Mutating a minibinder against Polyprotein 1

The target is Polyprotein 1, or possibly one domain of it: MNTIIYNDKTYKIPKPFNECYFGKEPTKEITLSNRFSGETATVPAFAVAIYDTIIGAEQTQNYDLMQKGLDWFSRNFTKQYMTLLD

The starting binder is: NKKKKKKKKKLKDLRELFRDFLRALSKTDDEDERKELARDFVSDLIDVGGVSGDDEKRFNKMLEKALKSDDFPDFVADLTKIYIDIMKAVFKQ

Co-folded model of the target and the binder:
């Protein structure tokens, strides 16, 4: 999936994340919390999937994949990114 | 292995600096304060990471570019890239 429309904005999904399965409802809103601050952020399912891939990339020292994902996430969901990072 | 344990501690300390930076950044809308936070953050990353030479020069150049950004999302993304590049440099030590 190369593009997704969410809240009247078109999001371009970069490689390799365009090959990810985002579920039946890729724009379904999910509310996540930062367990240390108690702050919450609401993001669409496709962004959650990319964020989860970023976490996995960090755990396996795949810094190139991590960088691609974080560059996309930090530009597109900036406030949510700053809230969720723990 | 003492070297591996020291590297692991560096990577952990870098992540804590990054987390603390993003939290501080999220609590201010003042552009001058944001730039000062970024300068301190990159200085701390270079010091904690033990980065020198061409890598240190490259990271300071990336900082100068980020400080000229007119767009807050781009500013955050540029600082995130510096963090990841420093992690990569430390991982290779």
């Amino acid at each position: 999936m190369n593009t997704i429309i969410y809240n009247d904005k078109t999001y371009k999904i970069p490689k390799p994340f365009n090959e990810c399965y985002f579920g039946k409802e890729p724009t379904k809103e999910i509310t996540l919390s930062n367990r240390f601050s108690g702050e919450t952020a609401t993001v669409p399912a496709f962004a959650v999937a990319i964020y989860d891939t970023i976490i996995g990339a960090e755990q396996t020292q795949n810094y190139d994949l991590m960088q691609k994902g974080l560059d996309w996430f930090s530009r597109n969901f900036t406030k949510q990114y700053m809230t969720l990072l723990d | 292995n003492k070297k591996k344990k020291k590297k692991k501690k560096k990577l952990k300390d870098l992540r804590e600096l990054f987390r603390d930076f993003l939290r501080a950044l999220s609590k201010t809308d003042d552009e001058d304060e944001r730039k000062e936070l970024a300068r301190d953050f990159v200085s701390d990353l270079i010091d904690v990471g033990g980065v020198s030479g061409d890598d240190e020069k490259r990271f300071n150049k990336m900082l100068e570019k980020a400080l000229k950004s007119d767009d807050f999302p781009d500013f955050v993304a540029d600082l995130t890239k510096i963090y990841i590049d420093i992690m990569k440099a430390v991982f290779k030590q």

Every structure and outcome here is computed, and none comes from a laboratory measurement.

1. How does the starting binder respond to Leu25→Asn, Lys81→Leu, Tyr83→Glu and Phe91→Leu? Prediction: affinity is much lower. In helix 1, polar Asn25 only grazes the target's Met82, which leucine rested against. In helix 4, Leu91 keeps the target's Tyr63 but loses its Gln61, Glu83 gives up a faint contact with its Glu58, and Leu81 moves closer to its Gln67. Thinner hydrophobic cover may explain the loss, and the start remains the running best.

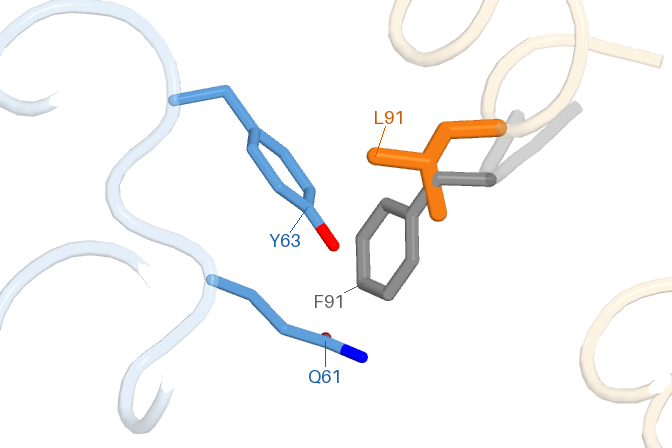
Phe91→Leu beside the target's Gln61 and Tyr63, with the old side chain gray, the new one orange and target residues blue. The close-ups each come from a single predicted structure, whose polar contacts are dashed; the description keeps to bonds found in a majority of the models.

2. What follows from Arg23→Asn, Ala77→Leu and Thr80→Trp? Prediction: a large loss, with no reliable placement of the binder. Before mutation, Ala77 lies against the target's Arg75, while Thr80 touches its Leu70 and hydrogen-bonds to its Tyr81. Arg23 only brushes the target. Two bulkier side chains may crowd the face of helix 4, with tryptophan also removing the bonding hydroxyl.

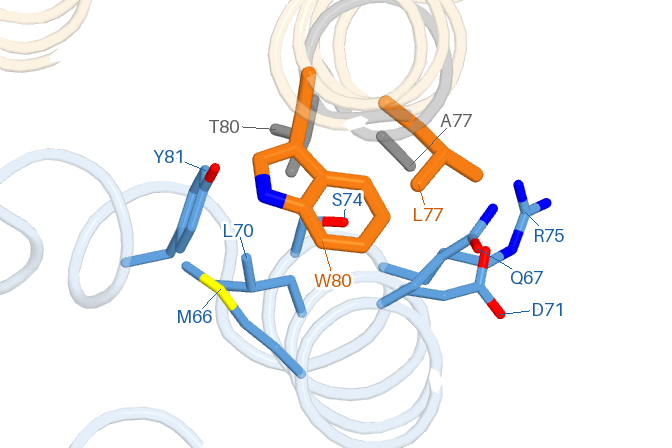
Thr80→Trp and Ala77→Leu, with the target's Leu70, Arg75 and Tyr81.

3. How do Arg23→Lys, Ala77→Ile, Asp78→Leu and Phe91→Lys compare with the running best? Prediction: the variant is expected to be a weaker binder. Lys23 pairs with the target's Glu39, Ile77 extends to its Asp71 and Ser74, and Lys91 hydrogen-bonds to its Gln61. However, uncharged Leu78 abandons a salt bridge to the target's Arg75, although the binder's Asp71 forms one. Binder residues Arg19, Val76 and Ile84 each lose a contact too, which may outweigh the additions.

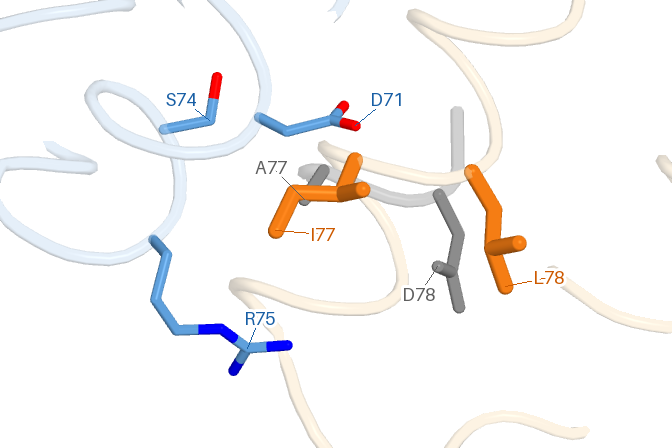
Ala77→Ile and Asp78→Leu near the target's Asp71, Ser74 and Arg75.

4. What is the effect of Asp78→Ala, Ile84→Lys and Phe91→Leu, all in helix 4? Prediction: much lower affinity. Ala78 cannot pair with the target's Arg75, and Leu91 scarcely reaches its Tyr63. Lys84 finds a salt bridge to the target's Glu58, but places a charge beside its nonpolar Met66 and Leu70, a probable cost. The binder's Arg19 also lets go of the target's Asp86.

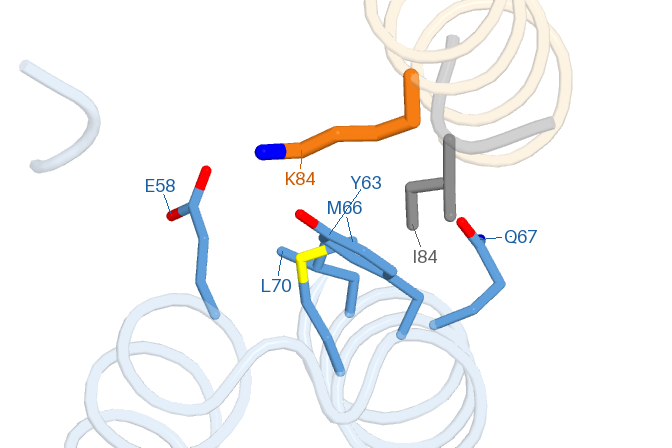
Ile84→Lys among the target's Glu58, Met66, Gln67 and Leu70.

5. What happens with Ser26→Lys, Thr80→Ser, Ile84→Met and Asp85→Ser? Prediction: a gain, making this the running best. Lys26 keeps serine's contact with the target's Met82, adding a salt bridge to its Glu39 and a hydrogen bond to its Thr83. Long, flexible Met84 adds the target's Tyr63 and Met66 to the Gln67 and Leu70 that isoleucine reached. Either could plausibly offset Ser80 dropping the hydrogen bond to the target's Tyr81. Ser85 stays peripheral.

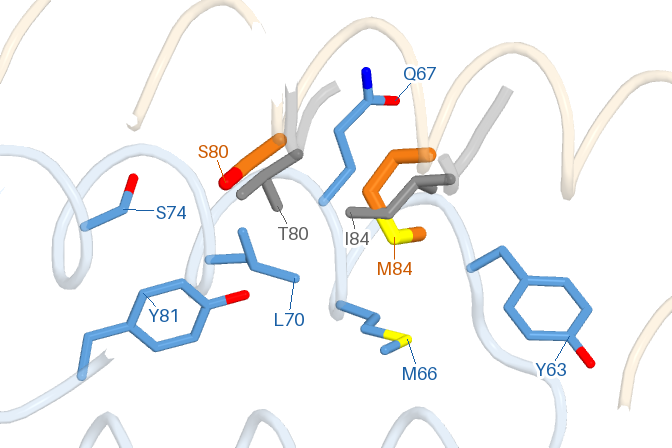
Ile84→Met and Thr80→Ser, with the target's Tyr63, Met66, Gln67, Leu70 and Tyr81.

6. Where do Gly53→Lys, Tyr83→Trp and Ile86→Val leave the binder? Prediction: affinity is higher, and all three carry forward. Tyr83 had no lasting hold on the target, whereas the broader ring of Trp83 lies against the target's Met66 and Leu70. Binder positions 53 and 86 stay off the interface. The added hydrophobic contact is a likely explanation, though tryptophan is not tested alone.

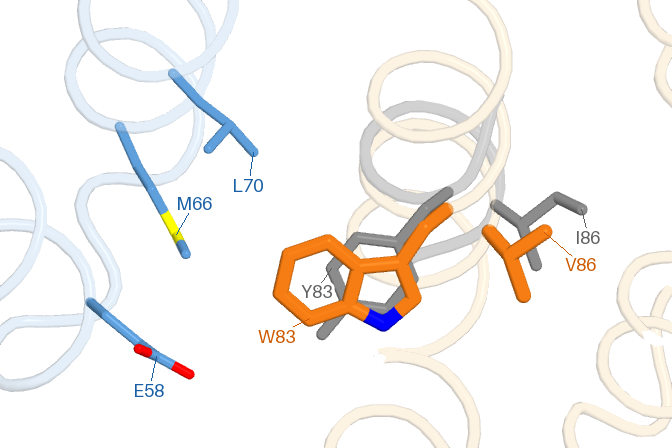
Tyr83→Trp and Ile86→Val, with the target's Glu58, Met66 and Leu70.

7. What comes of Lys12→Val, Leu37→Ala, Met62→Gln and Leu79→Val, one in each helix? Prediction: this is expected to be a stronger binder, and it becomes the running best. None of these positions holds the target before or after, so direct contacts do not explain the result. Helix 1 may settle differently: Arg15 gains a hydrogen bond to the backbone of the target's Leu85, and Arg23 and Lys26 now lie against its Asp86. Meanwhile, the binder's Phe18, Leu22 and Lys26 each shed a contact.

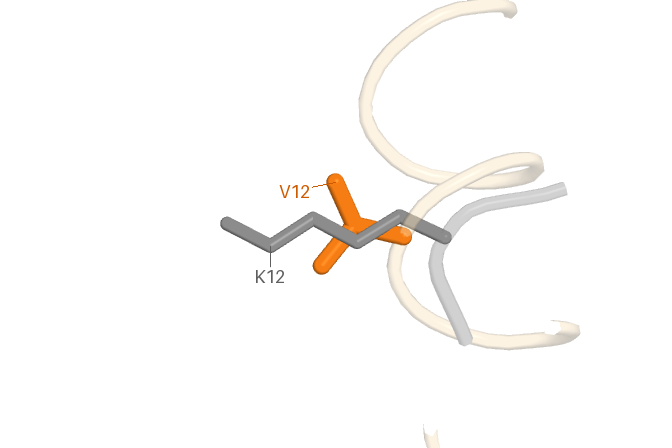
Lys12→Val, with no target residue near enough to be drawn.

8. How does the design fare with Arg15→Leu, Arg23→Ile and Val76→Ile? Prediction: a large loss. Leu15 and Ile23 still touch the target's Glu58 and Asp86, respectively, but both salt bridges vanish, as does the hydrogen bond to its Leu85. In helix 4, Ile76 trades the target's Thr78 for its Met82. Leaving two acidic groups beside nonpolar side chains is probably costly.

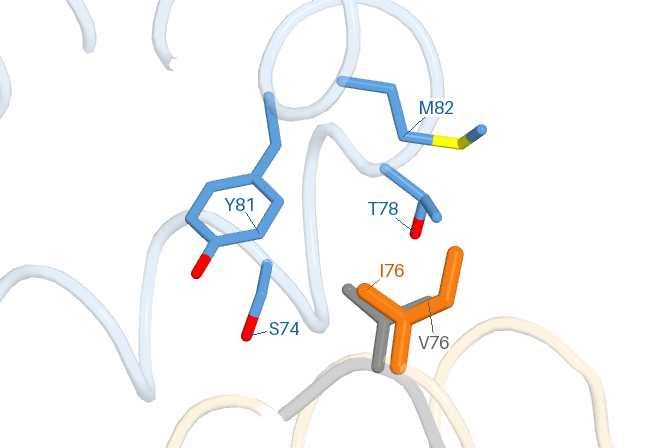
Val76→Ile beside the target's Thr78, Tyr81 and Met82.

9. What do Leu11→Phe, Phe18→Ala and Val76→Tyr do? Prediction: affinity is far lower, and no dependable complex emerges. In the running best, Phe18 of helix 1 and Val76 of helix 4 both lean on the target's Tyr81, while Leu11 is marginal. Alanine may leave a cavity, and tyrosine may overfill the space that valine occupies.

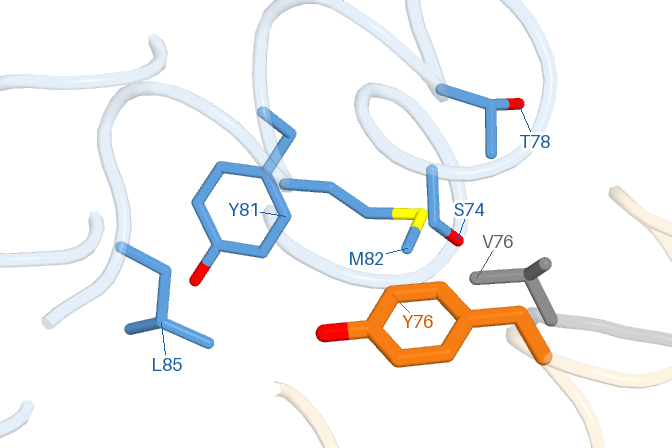
Val76→Tyr, with the target's Thr78, Tyr81, Met82 and Leu85.

10. What is the result of Arg23→His, Lys26→Gln, Ala77→Gln and Met84→Phe? Prediction: the variant is expected to be a much weaker binder. His23 and Gln26 give up salt bridges to the target's Asp86, and the link from position 26 to its Glu39 becomes a neutral hydrogen bond. Rigid Phe84 misses the target's Tyr63. Gln77 bonds to the backbone of the target's Asp71, but the binder's Asp78 loses the target's Arg75. The lost charge pairs may dominate.

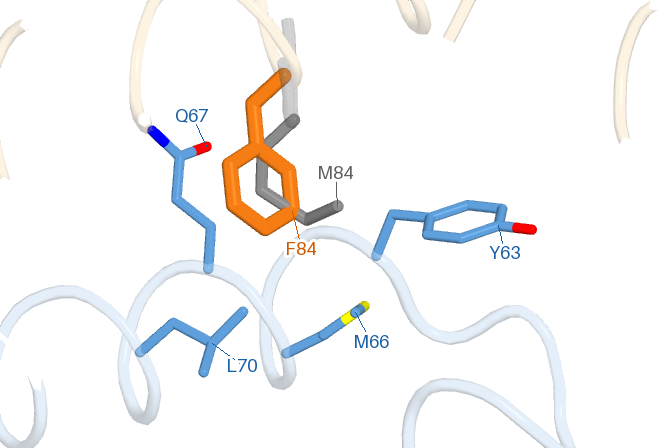
Met84→Phe among the target's Tyr63, Met66, Gln67 and Leu70.

11. How do Leu11→Ala, Leu25→Ile, Phe72→Leu and Lys88→Arg perform together? Prediction: much lower affinity. Arg88 preserves lysine's contacts, including the salt bridge to the target's Asp64, and adds a hydrogen bond to the backbone of its Tyr63. Ile25 still meets the target's Met82, but the smaller Leu72 no longer does, and Ala11 loses only faint contacts. Helix 1 also rearranges around the target's Asp86. These modest shifts do not clearly account for so large a drop.

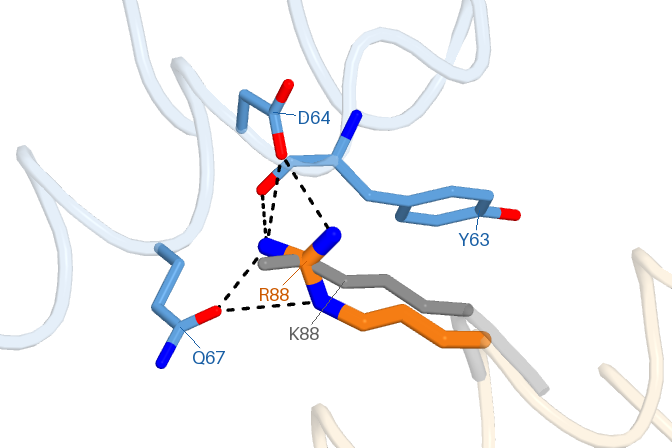
Lys88→Arg with the target's Tyr63, Asp64 and Gln67.

12. What changes with Leu22→Pro, Leu25→Glu, Met87→Leu and Lys88→Arg? Prediction: a large loss, with the binder docked differently. Leu22 and Leu25 had covered the target's Met82, and Met87 and Lys88 its Tyr63. Now Pro22 makes a backbone hydrogen bond to the target's Gln59, Arg88 skims its Glu19 and Tyr21, and Glu25 and Leu87 hold nothing. Proline may distort helix 1, while glutamate probably suits a nonpolar patch poorly.

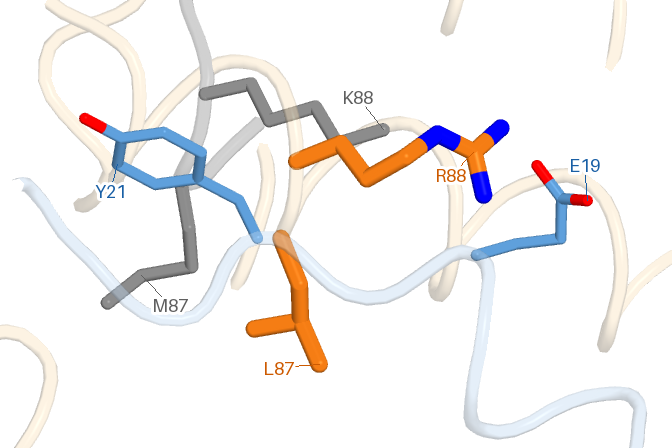
Lys88→Arg and Met87→Leu, with the old binder laid onto the new pose and the target's Glu19 and Tyr21 drawn.

13. What about Arg15→Tyr, Leu22→Gln, Leu25→Phe and Asp74→Pro? Prediction: affinity is far lower, and the binder's position is uncertain. Tyrosine and proline remove the charges that paired with the target's Glu58 and Arg75, respectively. Glutamine brings a polar group to where Leu22 met the target's Met82 and Leu85, and phenylalanine adds bulk nearby. Any of these could contribute.

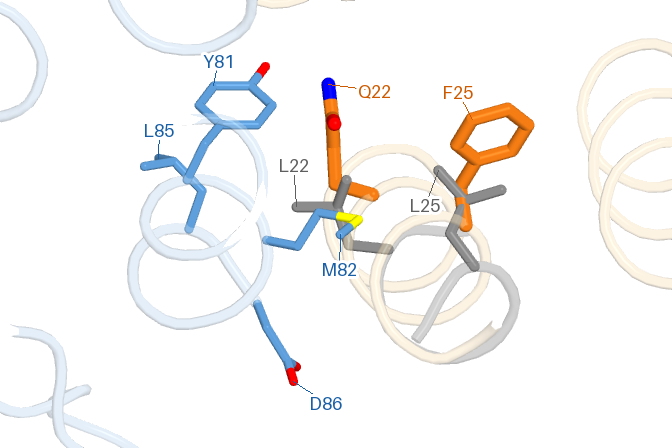
Leu22→Gln and Leu25→Phe, with the variant laid onto the earlier pose beside the target's Tyr81, Met82, Leu85 and Asp86.

14. How does the binder take Leu22→Val, Lys26→Arg, Ala77→Gly and Phe91→His? Prediction: a loss. Arg26 keeps the salt bridges to the target's Glu39 and Asp86, and His91 touches both its Gln61 and Tyr63. Shorter Val22 falls short of the target's Leu85, while Gly77 loses its contact with the target's Arg75 and may loosen helix 4. The two smaller side chains are plausible causes.

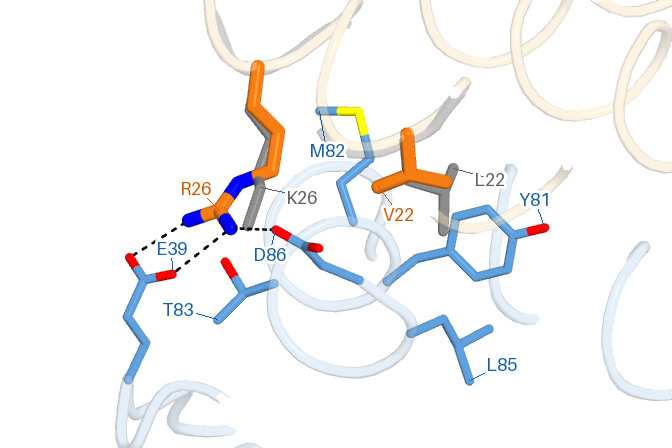
Lys26→Arg and Leu22→Val near the target's Glu39, Met82, Leu85 and Asp86.

15. What results from Leu11→Met, Leu22→Phe, Lys26→Arg and Phe72→Tyr? Prediction: a much weaker binder is expected. Phe22 reaches the target's Tyr81, but the binder's Phe18 loses that contact. Arg26 now pairs only with the target's Glu39, and Met11 stays marginal. Tyr72 leaves the target's Thr78 and hardly meets its Met82. The extra bulk at 22 and the hydroxyl at 72 may disturb a close nonpolar fit.

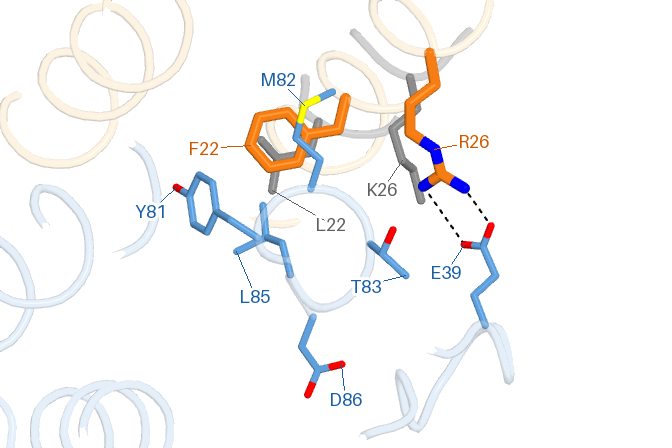
Lys26→Arg and Leu22→Phe, with the target's Glu39, Tyr81, Met82 and Asp86.

16. What do Arg23→Lys, Pro73→Ser, Lys81→Thr and Trp83→Leu bring? Prediction: a large loss. Ser73 keeps proline's contacts and adds a hydrogen bond to the target's Thr78. However, Leu83 cannot reach the target's Met66 and Leu70, Thr81 withdraws from its Gln67, and both Lys23 and Lys26 lack the earlier salt bridges to its Asp86. One hydrogen bond apparently cannot make up for all this.

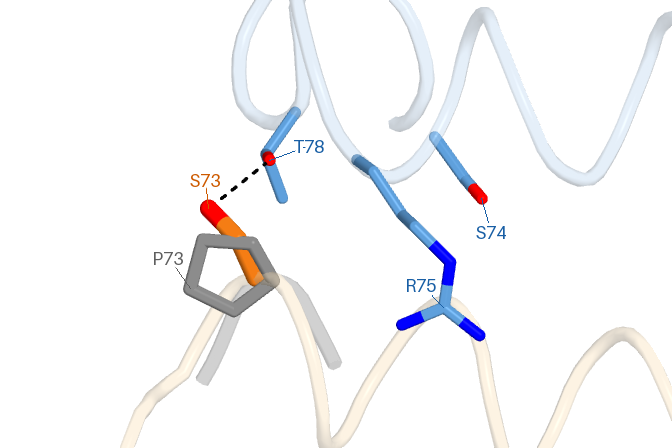
Pro73→Ser beside the target's Ser74, Arg75 and Thr78.

The best design overall is variant 7, which also carries the mutations of variants 5 and 6. It has a confidently modelled interface and is expected to be a much stronger binder than the start.

Its sequence is: NKKKKKKKKKLVDLRELFRDFLRALKKTDDEDERKEAARDFVSDLIDVGGVSKDDEKRFNKQLEKALKSDDFPDFVADVSKIWMSVMKAVFKQ

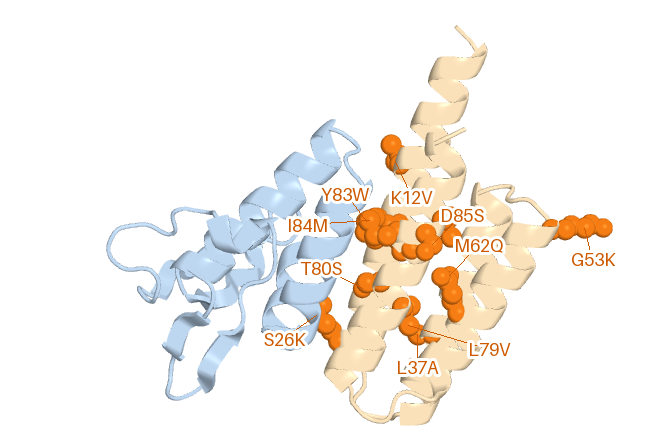
The final complex, with the target pale blue, the binder pale orange and side chains that differ from the start as orange spheres.

The predictions favor a closely fitted nonpolar face spanning binder helices 1 and 4. Phe18, Leu22, Leu25, Phe72 and Val76 cover the target's Thr78, Tyr81, Met82 and Leu85. Large hydrophobic side chains, namely Trp83, Met84, Met87 and Phe91, cover its Tyr63, Met66 and Leu70. Small residues appear to suit binder positions 77 and 80, where alanine meets the target's Arg75 and serine, in the final model, hydrogen-bonds to its Tyr81.

Around this face, the predictions favor complementary charges. The binder's Arg15 pairs with the target's Glu58, Arg23 and Lys26 with its Asp86, Lys26 also with its Glu39, and Lys88 with its Asp64. The binder's Asp74 and Asp78 both pair with the target's Arg75.

The variants with lower predicted affinity suggest avoiding neutral replacements for these charges, polar groups or proline in the nonpolar face, added bulk at binder positions 76, 77 and 80, and smaller side chains at 18, 22, 72 and 83. Because every variant combines several mutations, each of these preferences remains an inference.